The target is the DUF6894 domain-containing protein from Methylobacterium durans.

Target sequence: MGRYFFDLHEDDLTISDTVGEDLADRENAGHRASYILTQIAGDAPLTDGGKRLSATVRDEANRIVFTATLNIVGEWGELGTEPFG

Starting antibody Fv, with VH and VL each numbered sequentially from its own first residue: VH: DVQLQESGPSLVKPSQTLSLTCSVTGDSFASKDWSWIRKFPGNRLEYMGYVDKEGDSYYNPSLKSRISITRDTSKNQYYLDLNSVTTEDTATYYCANGNLVYWGQGTLVTVSA VL: DIVLTQSPATLSVTPGNSVSLSCRASQSVTVSLHWYQQKSHESPRLLIKFIAFRRSGIPSRFSGSGSGTDFTLSINSVETEDFGMYFCQQDLSSPITFGGGTKLEIK

The two are predicted to dock like this:
Amino acid sequence: MGRYFFDLHEDDLTISDTVGEDLADRENAGHRASYILTQIAGDAPLTDGGKRLSATVRDEANRIVFTATLNIVGEWGELGTEPFG
Amino acid sequence: DVQLQESGPSLVKPSQTLSLTCSVTGDSFASKDWSWIRKFPGNRLEYMGYVDKEGDSYYNPSLKSRISITRDTSKNQYYLDLNSVTTEDTATYYCANGNLVYWGQGTLVTVSA
Amino acid sequence: DIVLTQSPATLSVTPGNSVSLSCRASQSVTVSLHWYQQKSHESPRLLIKFIAFRRSGIPSRFSGSGSGTDFTLSINSVETEDFGMYFCQQDLSSPITFGGGTKLEIK
Repeated sequence: MGRYFFDLHEDDLTISDTVGEDLADRENAGHRASYILTQIAGDAPLTDGGKRLSATVRDEANRIVFTATLNIVGEWGELGTEPFG
Repeated sequence: DVQLQESGPSLVKPSQTLSLTCSVTGDSFASKDWSWIRKFPGNRLEYMGYVDKEGDSYYNPSLKSRISITRDTSKNQYYLDLNSVTTEDTATYYCANGNLVYWGQGTLVTVSA
Repeated sequence: DIVLTQSPATLSVTPGNSVSLSCRASQSVTVSLHWYQQKSHESPRLLIKFIAFRRSGIPSRFSGSGSGTDFTLSINSVETEDFGMYFCQQDLSSPITFGGGTKLEIK
């Protein structure tokens, strides 16, 4: 059992967790962070430039015990309109 | 994409069982969690419970043994049964996915003699 | 259960002005605080997840902030389409609970 803090980032947006959540161990904290990222990403705005999200888990000693990053990079194809005989 | 639609009676008499169906399209029904929520007159929302991807159900303790949520993966449907209703169960009932992003349009159920 | 208390219960605003809606939790929900909008005769619409992350298609005039037990939904330059009910919701602890709502109305 330990207390873990979840900091979330999207571009310039940062949410810092100052209270924390009691969880069984660091593996559970890592799973929690990954879950949060997938929930945010599943509802993220559809953008042409892509999206970068990250979650950082800290313990009570303020040590980083887990970091997850999710990058979505999208690129539109260029349409060719060359005539064919 | 995902669409949910509630169906069932709009009027139920006190002491009867309120039974609703949610039909789901546009998603992998069997591998996801599905929820019921209700909204009382006066705009109070209450999370009622869900059925998970293993078919196990989890309920708000406030509803105790009156509630049953079940599913039928062959029909892409899940169900709400609320037993022994009173006028206090009059509400708009919504089905929704597990993370409450996709909601049905809601169905008003009035409990009245 | 975690009780979410929203204030004010009703907020009257002239379009073009900005507002802030408060949600207070009876115990910490850490980052697991979400905001919904519900207009008359519609189902709830997710606006913001995990305090501040806007859902796709939500205008940037909506923003969220806060931590732990105190959270705010801000709407900059309210538009006529924004009037309706606003609910906060937590899913850190079972059961999932919603706030009592703030009604945003014209005036």

The structures here are computed, and so is the direction of every binding change; none of it has been confirmed by measurement.

## VL T30S and VL F50Y

The T30S and F50Y change in VL seems to help, and the predicted gain is large. T30 sits in CDR-L1, where it rests against target G20 and E21; S30 instead hydrogen-bonds to target D17. F50, in CDR-L2, lies against target I36, Q39 and I40, and Y50 keeps all three contacts. The one loss is the contact between VL S56 and target P45. A plausible reading is that the new polar contact with D17 helps, while tyrosine preserves the aromatic surface at position 50. The two substitutions came together, so their shares can't be separated. Both carry forward into the parent sequence.

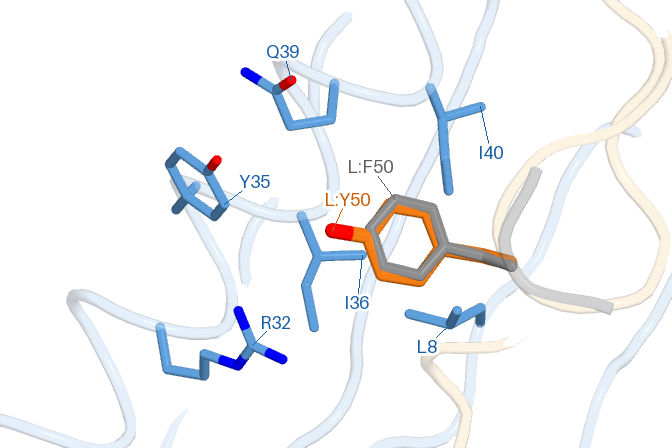
VL F50Y in close-up, with the old side chain in gray, the new one in orange and target residues L8, R32, Y35, I36, Q39 and I40 in blue. Here and below, any dashes link polar atoms that lie close in one sampled model; the description keeps to bonds found in a majority of the models.

## VL S30A and VL Y50K

Under S30A and Y50K, both in VL, predicted affinity for the target goes down sharply. In the parent sequence, S30 hydrogen-bonds to target D17 and Y50 covers I36, Q39 and I40. With alanine and lysine in their places, the model no longer settles on a dependable placement, so the new contacts can't be read. Alanine has no side-chain group to hydrogen-bond with D17, and lysine would set a positive charge against the greasy I36 and I40; either could plausibly contribute. The parent sequence stays as it was.

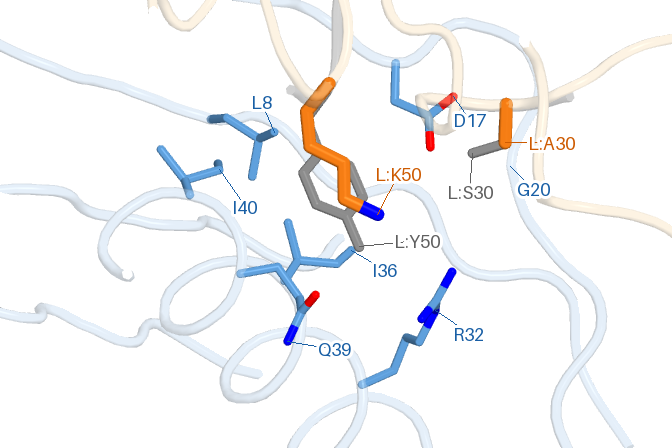
VL Y50K and S30A in close-up, with target residues L8, D17, G20, R32, I36, Q39 and I40.

## VL S30K and VL A52Y

Predicted binding to the target after S30K and A52Y in VL is much reduced, tentatively. S30 again starts from its hydrogen bond to target D17, while A52, in CDR-L2, sits against target L13 and I15. Neither new side chain can be placed with confidence. Lysine might be expected to suit an acidic neighbor such as D17, so charge alone doesn't explain the result. Tyrosine is far bulkier than alanine, and crowding beside L13 and I15 is a reasonable suspicion, though the pair can't be split. Neither substitution is kept.

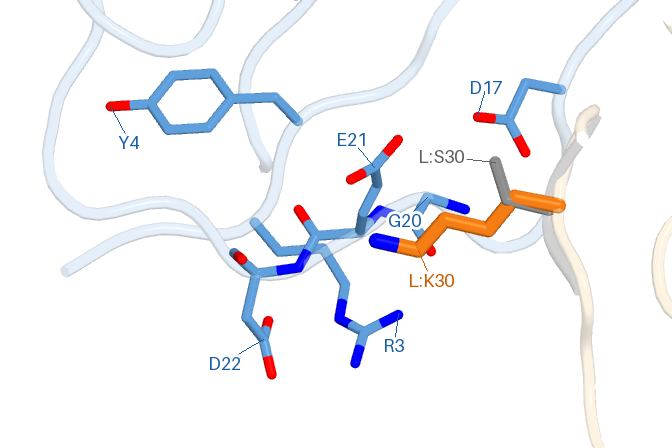
VL S30K in close-up, the variant laid onto the earlier design's pose, with target residues R3, Y4, D17, G20, E21 and D22.

## VL V31R and VL Y50Q

In this model, V31R and Y50Q in VL render the binder far less sticky toward the target, as predicted. V31 lies in CDR-L1, between target L8 and D17, and Y50 keeps its place over I36, Q39 and I40. The variant yields no reliable interface to compare. Arginine could in principle attract D17, but its long charged side chain is a poor match for L8, and glutamine gives up the aromatic ring at position 50. That is an inference from chemistry, covering both changes at once. The parent sequence is unchanged.

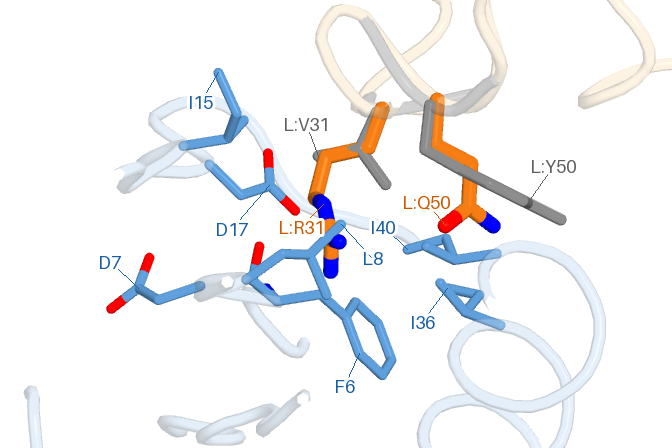
VL Y50Q and V31R in close-up, the variant laid onto the earlier design's pose, with target residues F6, D7, L8, I15, D17, I36 and I40.

## VL V31R and VL A52T

Here V31R and A52T, both in VL, lower predicted binding by a large margin. The antibody is modelled in a different pose. R31 leaves the neighborhood of target L8 and D17 and lies against Q39 instead, while T52 gives up A52's contacts with L13 and I15 for no more than a faint touch on D17. The likeliest reading is that a large charged residue at position 31 doesn't fit the original arrangement, but threonine at 52 changes at the same time and may share the blame. Both substitutions are dropped.

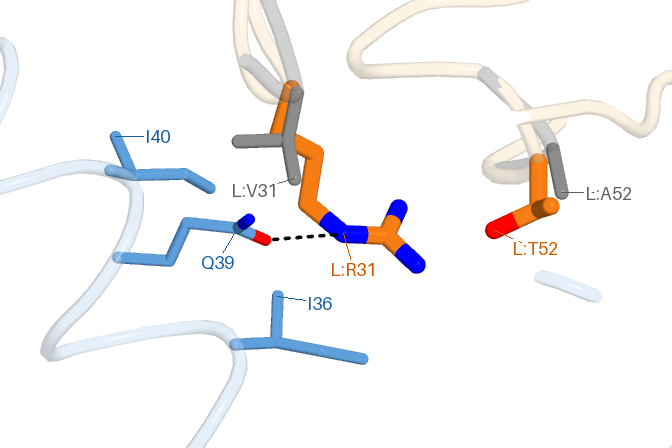
VL V31R and A52T in close-up, the old binder laid onto the new pose, with target residues I36, Q39 and I40.

## VL V31R and VL I51V

The V31R and I51V change in VL seems to hurt, with a large predicted loss. V31 begins against target L8 and D17, and I51, in CDR-L2, against target I15. The computed interface becomes too uncertain to say where either replacement goes. Isoleucine to valine is a mild trim that stays hydrophobic, so the arginine beside L8 looks the more disruptive of the two, but no variant tests I51V alone. The parent sequence carries on with V31 and I51.

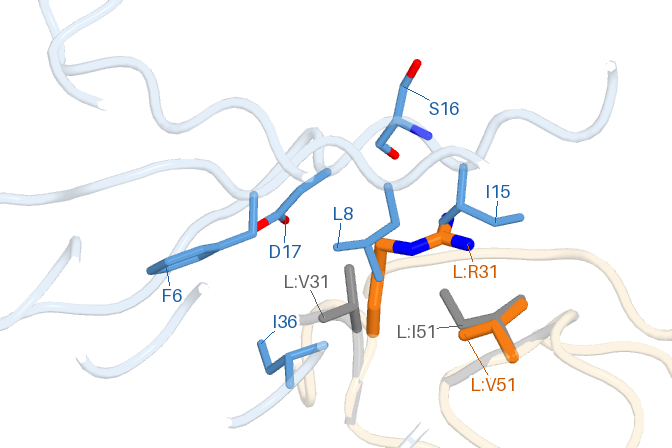
VL V31R and I51V in close-up, the variant laid onto the earlier design's pose, with target residues F6, L8, I15, S16, D17 and I36.

## VH N99W and VL Y50D

Under VH N99W and VL Y50D, predicted affinity for the target goes down, again by a lot. N99 sits in CDR-H3 and hydrogen-bonds to target Q39; W99 loses that bond but spreads over T38, Q39 and G42. In CDR-L2, D50 keeps only I40 of the three residues that Y50 covers, though neighboring VL K49 picks up a contact with I40. Tryptophan's broader contact evidently doesn't make up for the rest. A small, negatively charged aspartate is a poor partner for I36 and I40, which may explain part of the loss. Neither change is carried forward.

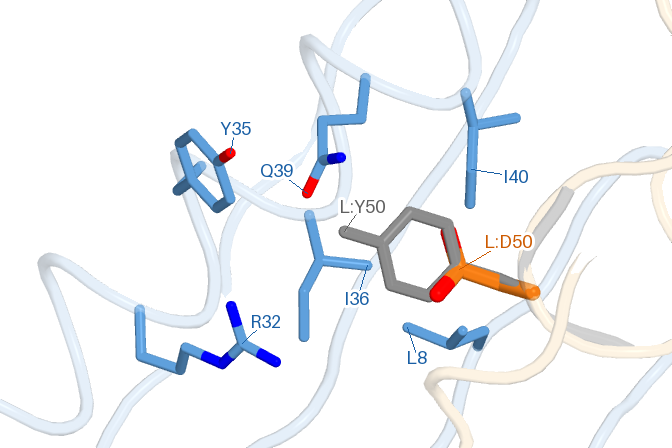
VL Y50D in close-up, with target residues L8, R32, Y35, I36, Q39 and I40.

## VL S30I and VL F53L

Predicted binding to the target after S30I and F53L in VL is strongly reduced, tentatively. S30 holds its hydrogen bond to target D17. F53, in CDR-L2, has the widest reach of any residue considered so far, touching target L8, E10, L13, I15 and I40. Once both are replaced, the model gives no trustworthy interface. Isoleucine can't hydrogen-bond through its side chain, and leucine, though still hydrophobic, lacks the flat aromatic ring that F53 lays across this surface. Either loss could matter. The parent sequence keeps S30 and F53.

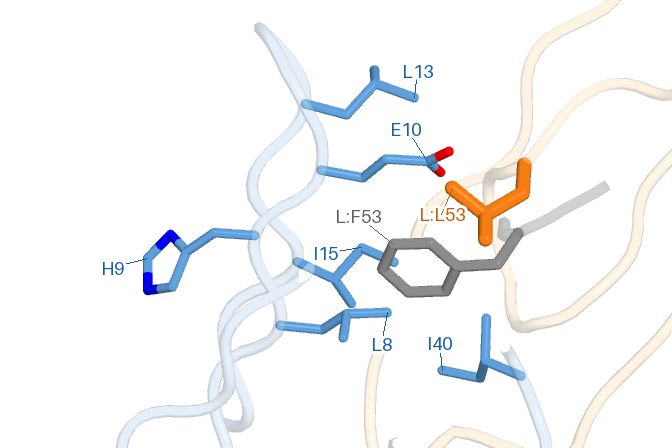
VL F53L in close-up, with target residues L8, H9, E10, L13, I15 and I40.

## VL K49D and VL F53N

In this model, K49D and F53N in VL render the binder much less sticky toward the target, by prediction. K49 is a framework residue beside CDR-L2, and in the parent sequence it lies against target Q39. F53 spans L8, E10, L13, I15 and I40. The modelled complex loses its definition with both changed. Asparagine is small and polar, a weak substitute for phenylalanine among L8, L13, I15 and I40, and that seems the simplest explanation; the charge reversal at K49 may add to it. Both substitutions are set aside.

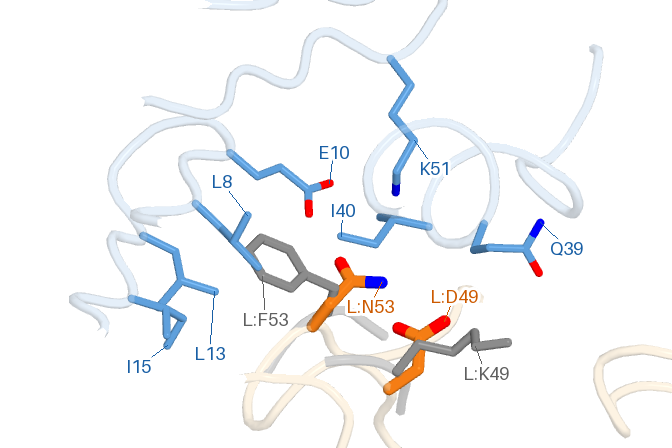
VL F53N and K49D in close-up, with target residues L8, E10, L13, I15, Q39, I40 and K51.

## VH Y102R and VL F53Y

Here VH Y102R and VL F53Y lower predicted binding, plainly but less drastically than a collapse of the interface would. Y53 keeps every contact F53 makes and adds a side-chain hydrogen bond to the backbone of target L8. VL S56 also gains a backbone-to-backbone hydrogen bond with target D43. In CDR-H3, Y102 has only a light touch on D43, and R102 holds no lasting contact with the target. On contacts alone the variant looks at least as good, so they don't explain the decline. The parent sequence keeps Y102 and F53.

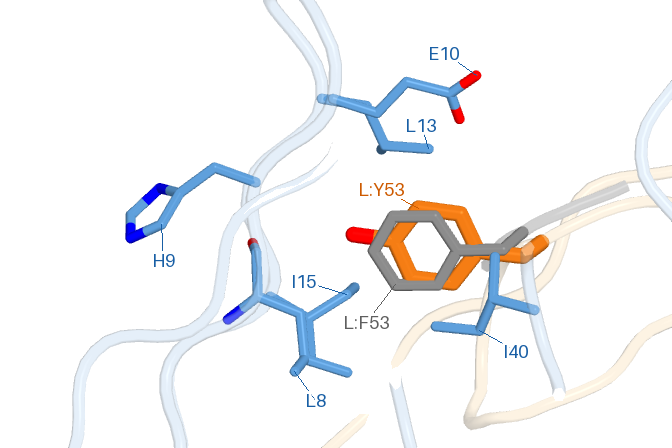
VL F53Y in close-up, with target residues L8, H9, E10, L13, I15 and I40.

## VH V101M and VL V29F

The VH V101M and VL V29F change seems to help, a plain predicted improvement. V101, in CDR-H3, has no lasting contact with the target in the parent sequence, and M101 now grazes G42 and D43. V29, in CDR-L1, is likewise out of contact, and F29 just reaches V19. Nearby, VL S30 adds a contact with G20, and VL Y50 extends to L8. The larger hydrophobic side chains may bring a little more of the antibody against the target, though the direct gains are thin and the credit can't be divided. Both substitutions join the parent sequence.

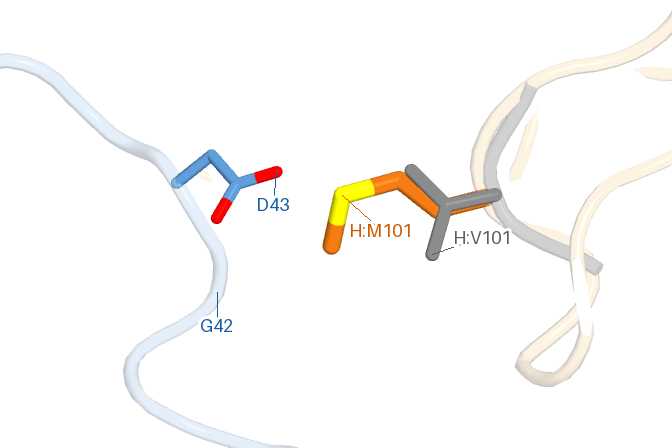
VH V101M in close-up, with target residues G42 and D43.

## VL S28W and VL Y50M

Under S28W and Y50M, both in VL, predicted affinity for the target goes down. S28 sits in CDR-L1 against target V19, and W28 touches the same residue and no other. M50 keeps I36, Q39 and I40 but gives up L8, and VL K49 lets go of Q39. There are gains too: VH M101 sits more firmly on G42 and D43, and VL S30 reaches E21. Methionine is hydrophobic but not aromatic, so the missing ring at position 50 may be what costs. The parent sequence stands.

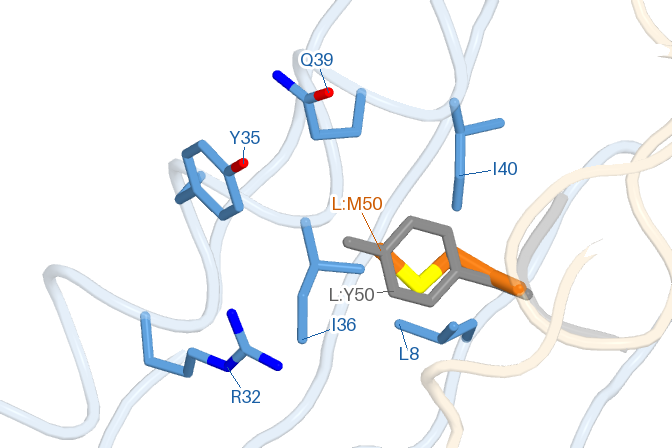
VL Y50M in close-up, with target residues L8, R32, Y35, I36, Q39 and I40.

## VL S30T and VL Y50F

Predicted binding to the target after S30T and Y50F in VL is reduced by a large margin, tentatively. This pair restores the two residues the starting antibody had at these positions. T30 keeps the hydrogen bond to D17 but loses G20; F50 keeps I36, Q39 and I40 but loses L8. Elsewhere, VH Y102 gives up a hydrogen bond to D43 and VL S56 a contact with A44, while the side chain of VL K49 gains a hydrogen bond to the backbone of I40. Phenylalanine lacks tyrosine's hydroxyl, which may matter here, but the contacts don't clearly account for so large a drop. S30 and Y50 remain.

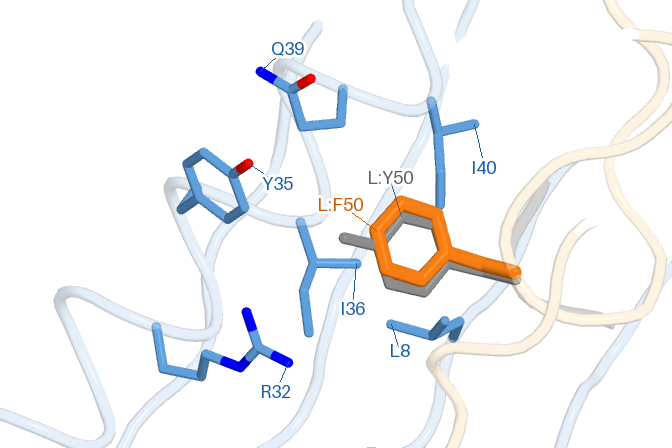
VL Y50F in close-up, with target residues L8, R32, Y35, I36, Q39 and I40.

## VH N99G and VL V31G

In this model, VH N99G and VL V31G render the binder less sticky toward the target, a plain predicted loss. N99 trades its hydrogen bond with target Q39 for a glancing contact from G99, and G31 no longer holds on to L8 or D17. VH M101 and Y102 partly compensate, with M101 resting on G42 and Y102 on D43. Glycine has no side chain to fill either place, which is probably the root of the loss, though the two sites can't be weighed separately. The parent sequence keeps N99 and V31.

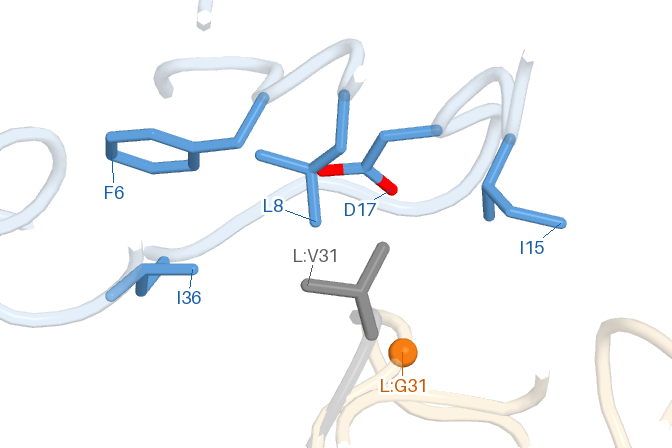
VL V31G in close-up, with target residues F6, L8, I15, D17 and I36.

## VH G55D and VL L92F

Here VH G55D and VL L92F raise predicted binding, a plain improvement. G55 lies in CDR-H2, away from the target, and D55 has no lasting contact either. L92, in CDR-L3, sits against target E21, and so does F92. The listed contacts are the same before and after, so they don't explain the gain; phenylalanine's larger surface beside E21 is one possibility. Both substitutions are carried forward.

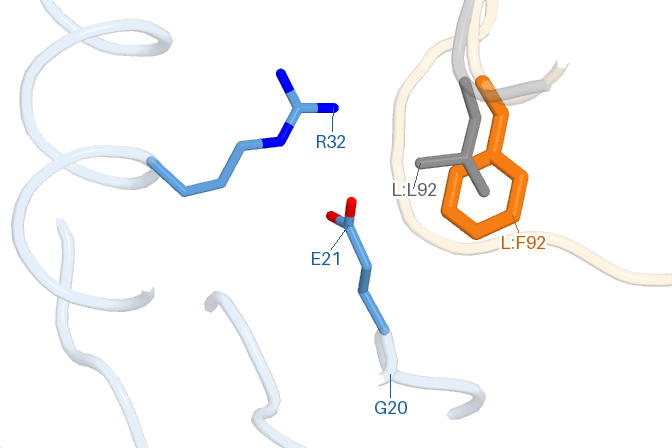
VL L92F in close-up, with target residues G20, E21 and R32.

## The final design

The best design carries VH G55D and V101M with VL V29F, T30S, F50Y and L92F, and is predicted to bind far better than the starting antibody.

Final sequence: VH: DVQLQESGPSLVKPSQTLSLTCSVTGDSFASKDWSWIRKFPGNRLEYMGYVDKEDDSYYNPSLKSRISITRDTSKNQYYLDLNSVTTEDTATYYCANGNLMYWGQGTLVTVSA VL: DIVLTQSPATLSVTPGNSVSLSCRASQSFSVSLHWYQQKSHESPRLLIKYIAFRRSGIPSRFSGSGSGTDFTLSINSVETEDFGMYFCQQDFSSPITFGGGTKLEIK

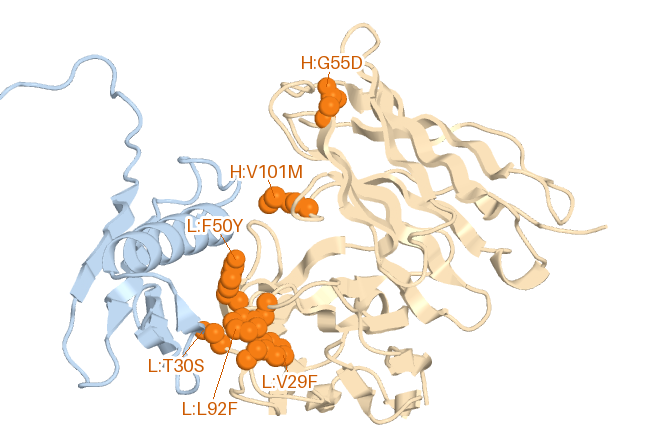
The whole final complex, with the target in pale blue, the binder in pale orange, and the side chains that differ from the start as orange spheres.

## What this target wants from a binder

The predictions favor a binder that leads with its light chain, and CDR-L2 above all. VL position 53 wants phenylalanine, lying across target L8, E10, L13, I15 and I40; leucine and asparagine each came with large losses, and tyrosine with a smaller one. Position 50 wants an aromatic residue over I36, Q39 and I40, preferably tyrosine. Lysine, glutamine, aspartate and methionine all sat in weaker variants, as did a return to phenylalanine. Beside them, I51 and the small A52 are best left alone, facing I15 and L13.

In CDR-L1, position 31 favors valine against L8 and D17: arginine appeared in three poor variants and glycine in another. Position 30 favors serine, hydrogen-bonded to D17; alanine, lysine, isoleucine and threonine all came with losses. The heavy chain has a smaller role, with N99 hydrogen-bonded to Q39, and M101 and Y102 near D43.

What to avoid, then, is charge or lost bulk against the hydrophobic surface, and extra size at A52. These lessons keep some doubt, because every variant changed two residues at once and no single substitution was tested alone.